How does a small helical protein grip a surface that mixes charged side chains, hydrogen-bonding groups and oily patches? Covering a polar group costs it its water, so a binder must offer partners in exchange while fitting the nonpolar surface alongside. Our target is gluconokinase from an unclassified Rhizobium, and our binder has 76 residues. Every structure and every effect on binding here is a model's computed judgment, not a measurement.

Target: MTQSDASKPIAINVMGVSGCGKTTVAEALAVALDADFIEGDALHPAENVAKMSRGEPLTDEDRVGWLESIGRALDSNLAKGRSTVTTCSALKKKYREALRQHAPDLIFVFLDISRETSFERVSHRPGHFMPASLVDSQFATLERPQAPERHVRVDGTSPVEEIVENVLQRIRML

Starting binder: MEEEFERNADRMMRDGKPPDQLQFLQDDMFFLARRGLKDPAERSALRGIYRLMARFFERKGEREAARFFEDLLRSL

Co-folded model of the target and the binder:
């Protein structure tokens, strides 16, 4: 089988640390599933954007509100019968729980990459090297999804086409 | 304005919760940079993130990291 079960729409969030390829994989998955694609960072409320411009870090409440917005967008599309793929790093279990609040059957596709691969991918600009401590903070935050969380873990260094095939096969077994 | 950035950087340094703040700031930074910065509000947000990051790493004593963000800020 190469397509999801069309009798029930599905919701997927592609997760992982910086450099794992979330957007590329999510777009490819959305095409393969004939699903909508929602980039989660595009759903930040205007006040969160304003806080960023003032140098005011987002609070835990701001982040939960943003994650709930993503969940509501998923719920809205599912109610219309449309499968949907979103992107959000979702590095902690509590963030994944917030996303599931409005989409309880949400599947997380975890693009697993090493610290070294993350560093290489985010540091590709000439003369601009991402600070190692910034990369380290991503991995310090990461709480890898585990059973019974609905998830599929894949090697984020694999070609996108192979990742998509792997995900489509394994979603059927959840 | 600059003093607000200094206070926020100090707060991040003292909170003992640095990975969460840095992780989300990184995600927002990469997203905004990839979009091509056509929206003034998004461009302003990206400047704010770069400035906050530069101040934070300066407080941490990581001068090369601070310069990385100062250079990004200047490229806007």
């Amino acid at each position: 089988m190469t397509q999801s079960d069309a009798s029930k729409p599905i919701a997927i969030n592609v997760m992982g640390v910086s450099g794992c390829g979330k957007t590329t994989v999510a777009e490819a998955l959305a095409v393969a599933l004939d699903a909508d694609f929602i980039e989660g960072d595009a759903l930040h409320p205007a006040e969160n954007v304003a806080k960023m411009s003032r140098g005011e870090p987002l609070t835990d409440e701001d982040r939960v509100g943003w994650l709930e917005s993503i969940g509501r967008a998923l719920d809205s599309n599912l109610a219309k019968g449309r499968s949907t793929v979103t992107t959000c790093s979702a590095l902690k279990k509590k963030y994944r729980e917030a996303l599931r609040q409005h989409a309880p059957d949400l599947i997380f596709v975890f693009l697993d990459i090493s610290r070294e691969t993350s560093f290489e991918r985010v540091s590709h600009r000439p003369g601009h090297f991402m600070p190692a401590s910034l990369v380290d903070s991503q991995f310090a935050t990461l709480e890898r999804p585990q059973a019974p969380e609905r998830h599929v873990r894949v090697d984020g260094t694999s070609p996108v086409e192979e990742i998509v095939e792997n995900v489509l096969q394994r979603i059927r077994m959840l | 304005m600059e003093e607000e950035f200094e206070r926020n950087a100090d707060r991040m340094m003292r909170d003992g919760k640095p990975p969460d703040q840095l992780q989300f700031l990184q995600d927002d930074m990469f997203f905004l940079a990839r979009r091509g910065l056509k929206d003034p509000a998004e461009r302003s947000a990206l400047r704010g993130i770069y400035r906050l990051m530069a101040r934070f790493f300066e407080r941490k004593g990581e001068r090369e990291a601070a310069r990385f963000f100062e250079d990004l800020l200047r490229s806007l």

Each trial makes swaps in the binder template, the best design so far.

Problem: What happens when we swap proline 19 to leucine and glutamine 21 to phenylalanine?

Solution: The pair is predicted to impair binding. Pro19, on the binder's second helix, rested against target Ala140, while Gln21 only grazed target Pro57 and Arg63. The variant cannot be placed reliably, so its contacts offer no explanation.

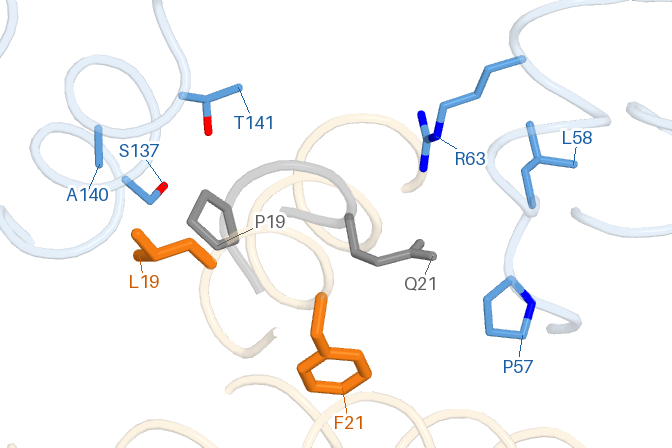
Proline 19 to leucine and glutamine 21 to phenylalanine near target Ala140, Thr141, Pro57 and Arg63, with old side chains gray, new ones orange and target residues blue. Throughout, dashed lines are the polar contacts of just the one model drawn; only those that persist from model to model count as bonds in the text.

Problem: What about glutamine 26 to methionine with aspartate 28 to glutamate?

Solution: These are predicted to stabilize the complex, and both enter the template. Met26 gives up hydrogen bonds to target Leu134 and Ser137 but adds packing against Met130, plausibly a better match for this oily patch. Glu28 remains near the target's like-charged Asp41 and loses a hydrogen bond to His44. Neither swap can claim the gain alone.

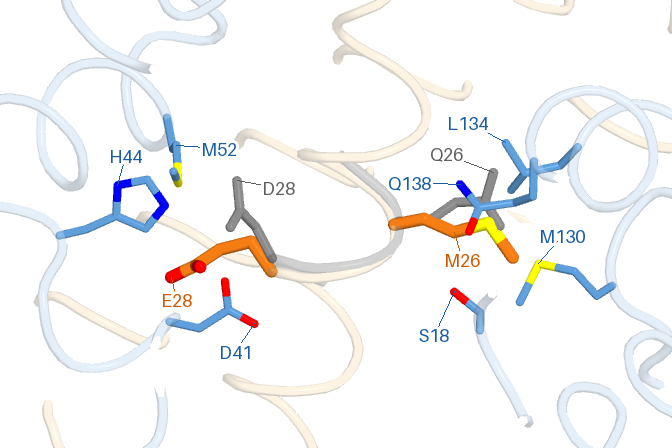
Glutamine 26 to methionine and aspartate 28 to glutamate among target Met130, Leu134, Asp41 and His44.

Problem: How does glutamine 23 to alanine fare?

Solution: It is predicted to improve binding greatly, and we keep it. Gln23 touched target Leu91. Ala23 instead nestles against target Ser137 and Gln138 and hydrogen-bonds to both through backbone. The small side chain probably lets the helix sit closer.

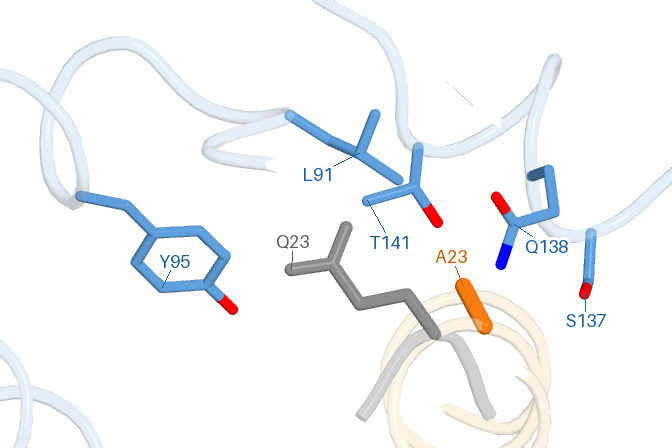
Glutamine 23 to alanine beside target Leu91, Ser137 and Gln138.

Problem: What follows from proline 19 to leucine with leucine 22 to histidine?

Solution: The predicted effect is strongly negative. His22 keeps its packing and adds a hydrogen bond to target Ser137, but Leu19 loses target Ala140 and the backbone bond to Thr141. That loss may be the cost, or perhaps polar histidine suits target Leu134 poorly.

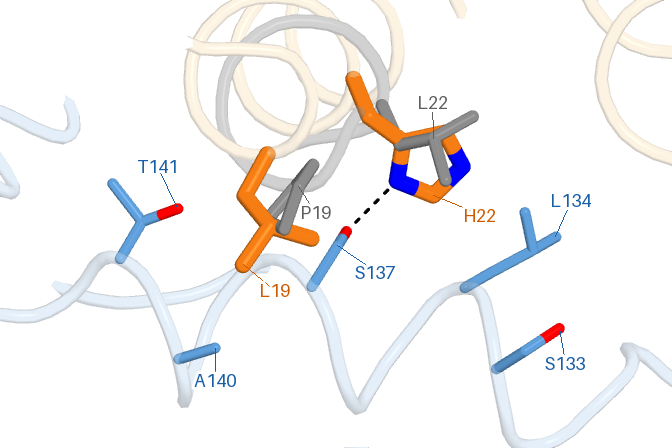
Proline 19 to leucine and leucine 22 to histidine along target Leu134, Ser137, Ala140 and Thr141.

Problem: What does leucine 52 to lysine do?

Solution: By the model, this variant is far less likely to bind. Leu52, on the binder's third helix, lay against target Gly55. With lysine no dependable binding arrangement emerges, so we can only suspect that a charge is unwelcome in this sheltered spot.

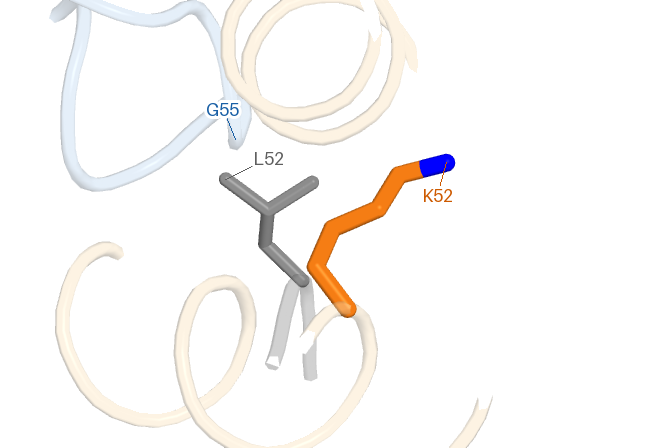
Leucine 52 to lysine near target Gly55, with the variant laid onto the template's pose.

Problem: Where do aspartate 15 to serine and proline 19 to glutamate take us?

Solution: They are predicted to be beneficial and join the template. Neither residue at binder loop position 15 touches the target steadily, and Glu19 preserves proline's contacts with target Ser137, Ala140 and Thr141. Elsewhere, binder Ala23 gains packing while Lys17 loses a salt bridge. These contacts do not clearly explain the gain.

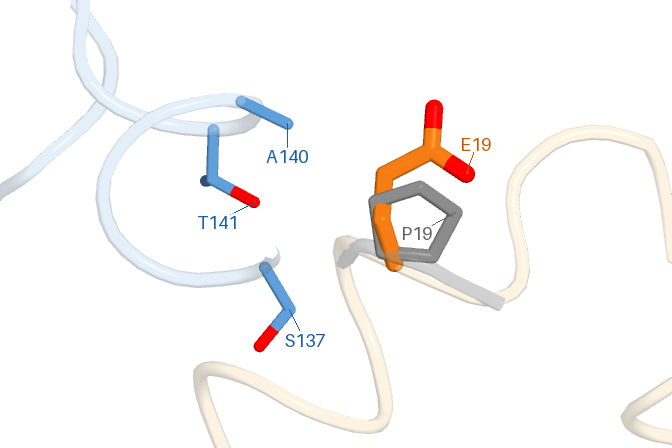
Proline 19 to glutamate beside target Ser137, Ala140 and Thr141.

Problem: What if we swap glutamate 28 to serine and alanine 45 to glycine?

Solution: This is predicted to destabilize the complex, and the template stands. Ser28 removes the like charge near target Asp41, but also the hydrogen bond to His44 that Glu28 makes in the current template. Gly45 hardly reaches target Met52 and Ser53, which alanine contacted, and glycine may also loosen the helix.

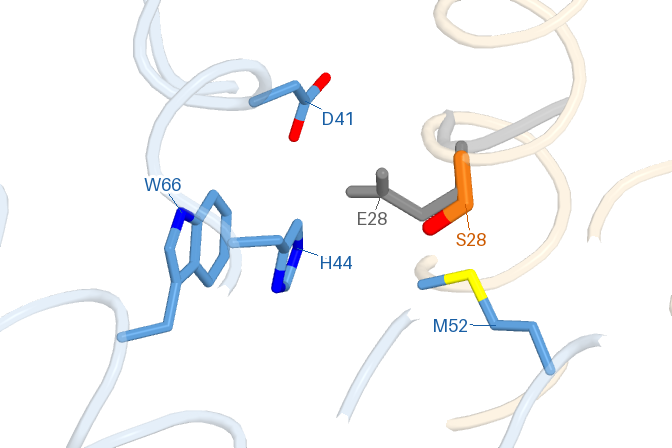
Glutamate 28 to serine near target Asp41, His44 and Met52.

Problem: And aspartate 27 to glutamate with alanine 45 to leucine?

Solution: The predicted effect is negative. Asp27 hydrogen-bonded to target Ser18, Ser89 and Gln138. Glu27 gains a salt bridge to target Lys22 but keeps only Ser18 among those hydrogen-bond partners, suggesting that length matters. Leu45 loses the backbone bond to target Ser53 and may share the blame.

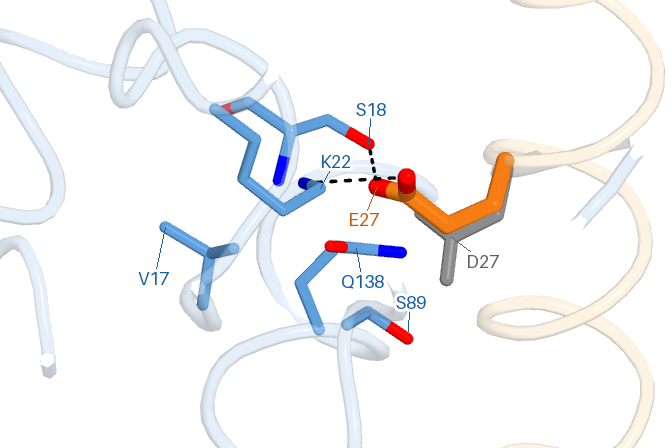
Aspartate 27 to glutamate among target Ser18, Lys22, Ser89 and Gln138.

Problem: What comes of aspartate 27 to phenylalanine with isoleucine 49 to arginine?

Solution: The pair is predicted to be highly deleterious. Phe27 packs into the same polar pocket but cannot hydrogen-bond, probably leaving target Ser18, Ser89 and Gln138 covered and unsatisfied. Arg49 still touches target Met52 and adds a bond to the Glu56 backbone, though its own effect is not isolated.

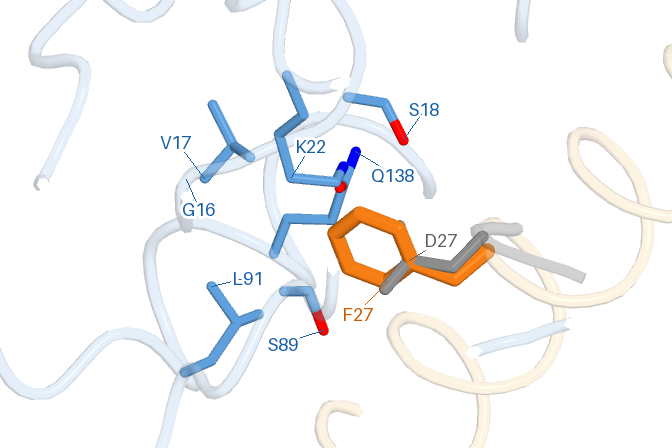
Aspartate 27 to phenylalanine among target Val17, Ser18, Ser89, Leu91 and Gln138.

Problem: How do phenylalanine 5 to histidine and lysine 17 to glutamine compare with the template?

Solution: Together they are predicted to impair binding. Gln17 turns a like-charge encounter with target Lys92 into a hydrogen bond, which looks helpful. On the binder's first helix, however, His5 only brushes target Arg54, whereas Phe5 covered both Arg54 and Gly55. The lost packing may matter more.

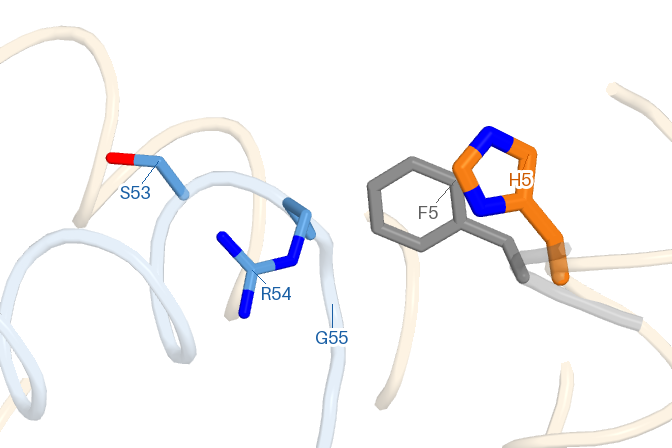
Phenylalanine 5 to histidine beside target Arg54 and Gly55.

Problem: What about phenylalanine 5 to alanine with glycine 48 to alanine?

Solution: The model rates this design less likely to bind. Ala48 gains packing against target Ser53, but Ala5 makes no lasting contact. Both trials at position 5 suggest that the phenyl ring is useful, although each includes a second swap.

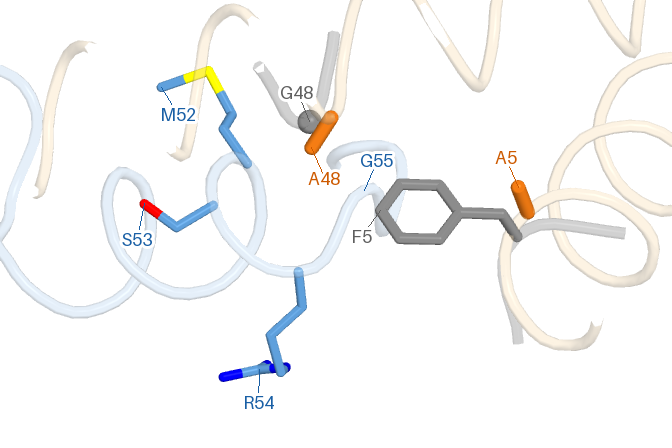
Glycine 48 to alanine and phenylalanine 5 to alanine around target Ser53, Arg54 and Gly55.

Problem: What happens with alanine 23 to phenylalanine?

Solution: It is predicted to destabilize the complex severely. The ring reaches target Leu91 and Tyr95, but the backbone bonds to Ser137 and Gln138 vanish, as does the one between binder Glu19 and target Thr141. Like glutamine before it, phenylalanine seems too large to allow a close approach.

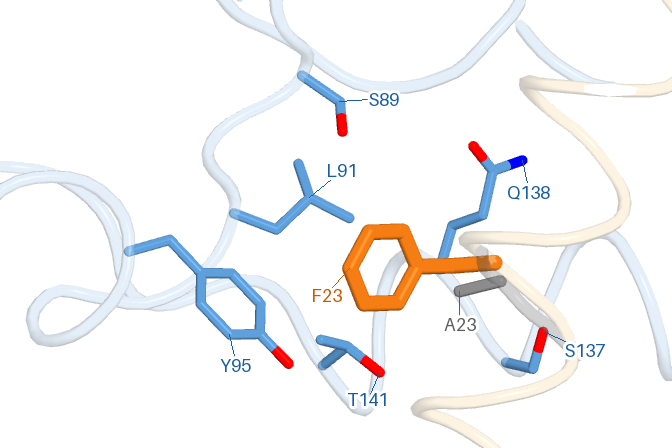
Alanine 23 to phenylalanine among target Leu91, Tyr95, Ser137 and Gln138.

Problem: What do we get from phenylalanine 31 to leucine with alanine 45 to arginine?

Solution: The combination is predicted to be deleterious. Arg45 forms a salt bridge with target Asp41, but Leu31 loses the ring's packing against Glu39 and Ala42. Binder Glu19 also loses its contacts, hinting at a shift that the new charge pair cannot repay.

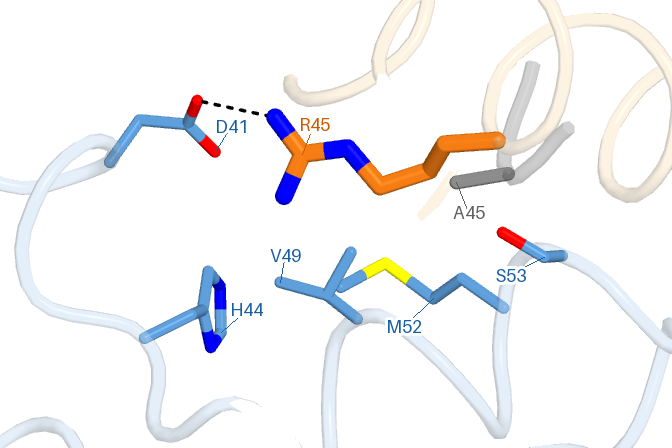
Alanine 45 to arginine near target Asp41, Val49, Met52 and Ser53.

Problem: How does glutamate 62 to glutamine fare?

Solution: It is predicted to be about neutral, so the template keeps glutamate. Either side chain at this loop position hydrogen-bonds to target Ser133, so the charge appears dispensable.

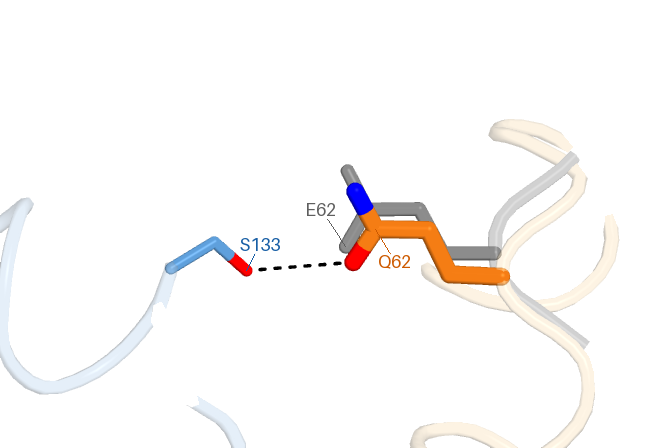
Glutamate 62 to glutamine beside target Ser133.

Problem: What does leucine 32 to phenylalanine do?

Solution: This swap is predicted to improve binding and is kept. Leu32 had no consistent contact, whereas Phe32 reaches target Met52 as binder Ala45 lets go of it. Aromatic rings pack well against methionine, which may explain the gain.

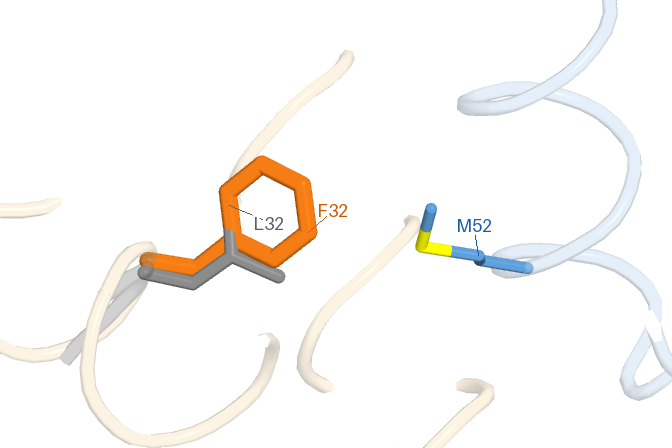
Leucine 32 to phenylalanine beside target Met52.

The best design thus carries Ser15, Glu19, Ala23, Met26, Glu28 and Phe32. It has a confidently modelled interface and is predicted to bind far better than the start.

Final binder: MEEEFERNADRMMRSGKPEDQLAFLMDEMFFFARRGLKDPAERSALRGIYRLMARFFERKGEREAARFFEDLLRSL

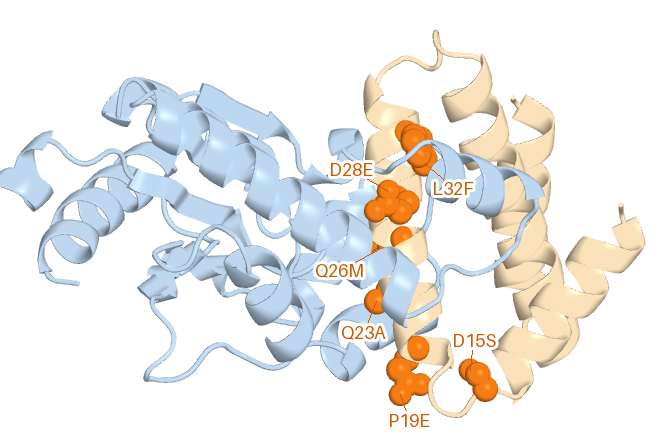
The final complex, with the target pale blue, the binder pale orange and side chains that differ from the start as orange spheres.

So what does this target want? The predictions favor an interface carried by the binder's second helix, with a small residue at 23 against target Ser137 and Gln138, and a short hydrogen-bonding aspartate at 27 among Ser18, Ser89 and Gln138. They favor phenylalanine at 32 against target Met52 and leucine at 52 against target Gly55. Paired swaps point more tentatively to methionine at 26 against target Met130 and Leu134, and to phenylalanines at 5 and 31. Avoid bulk at 23 and lysine at 52, be wary of leucine at 19 or a ring at 27, and do not assume that a new salt bridge will repay lost packing or hydrogen bonds.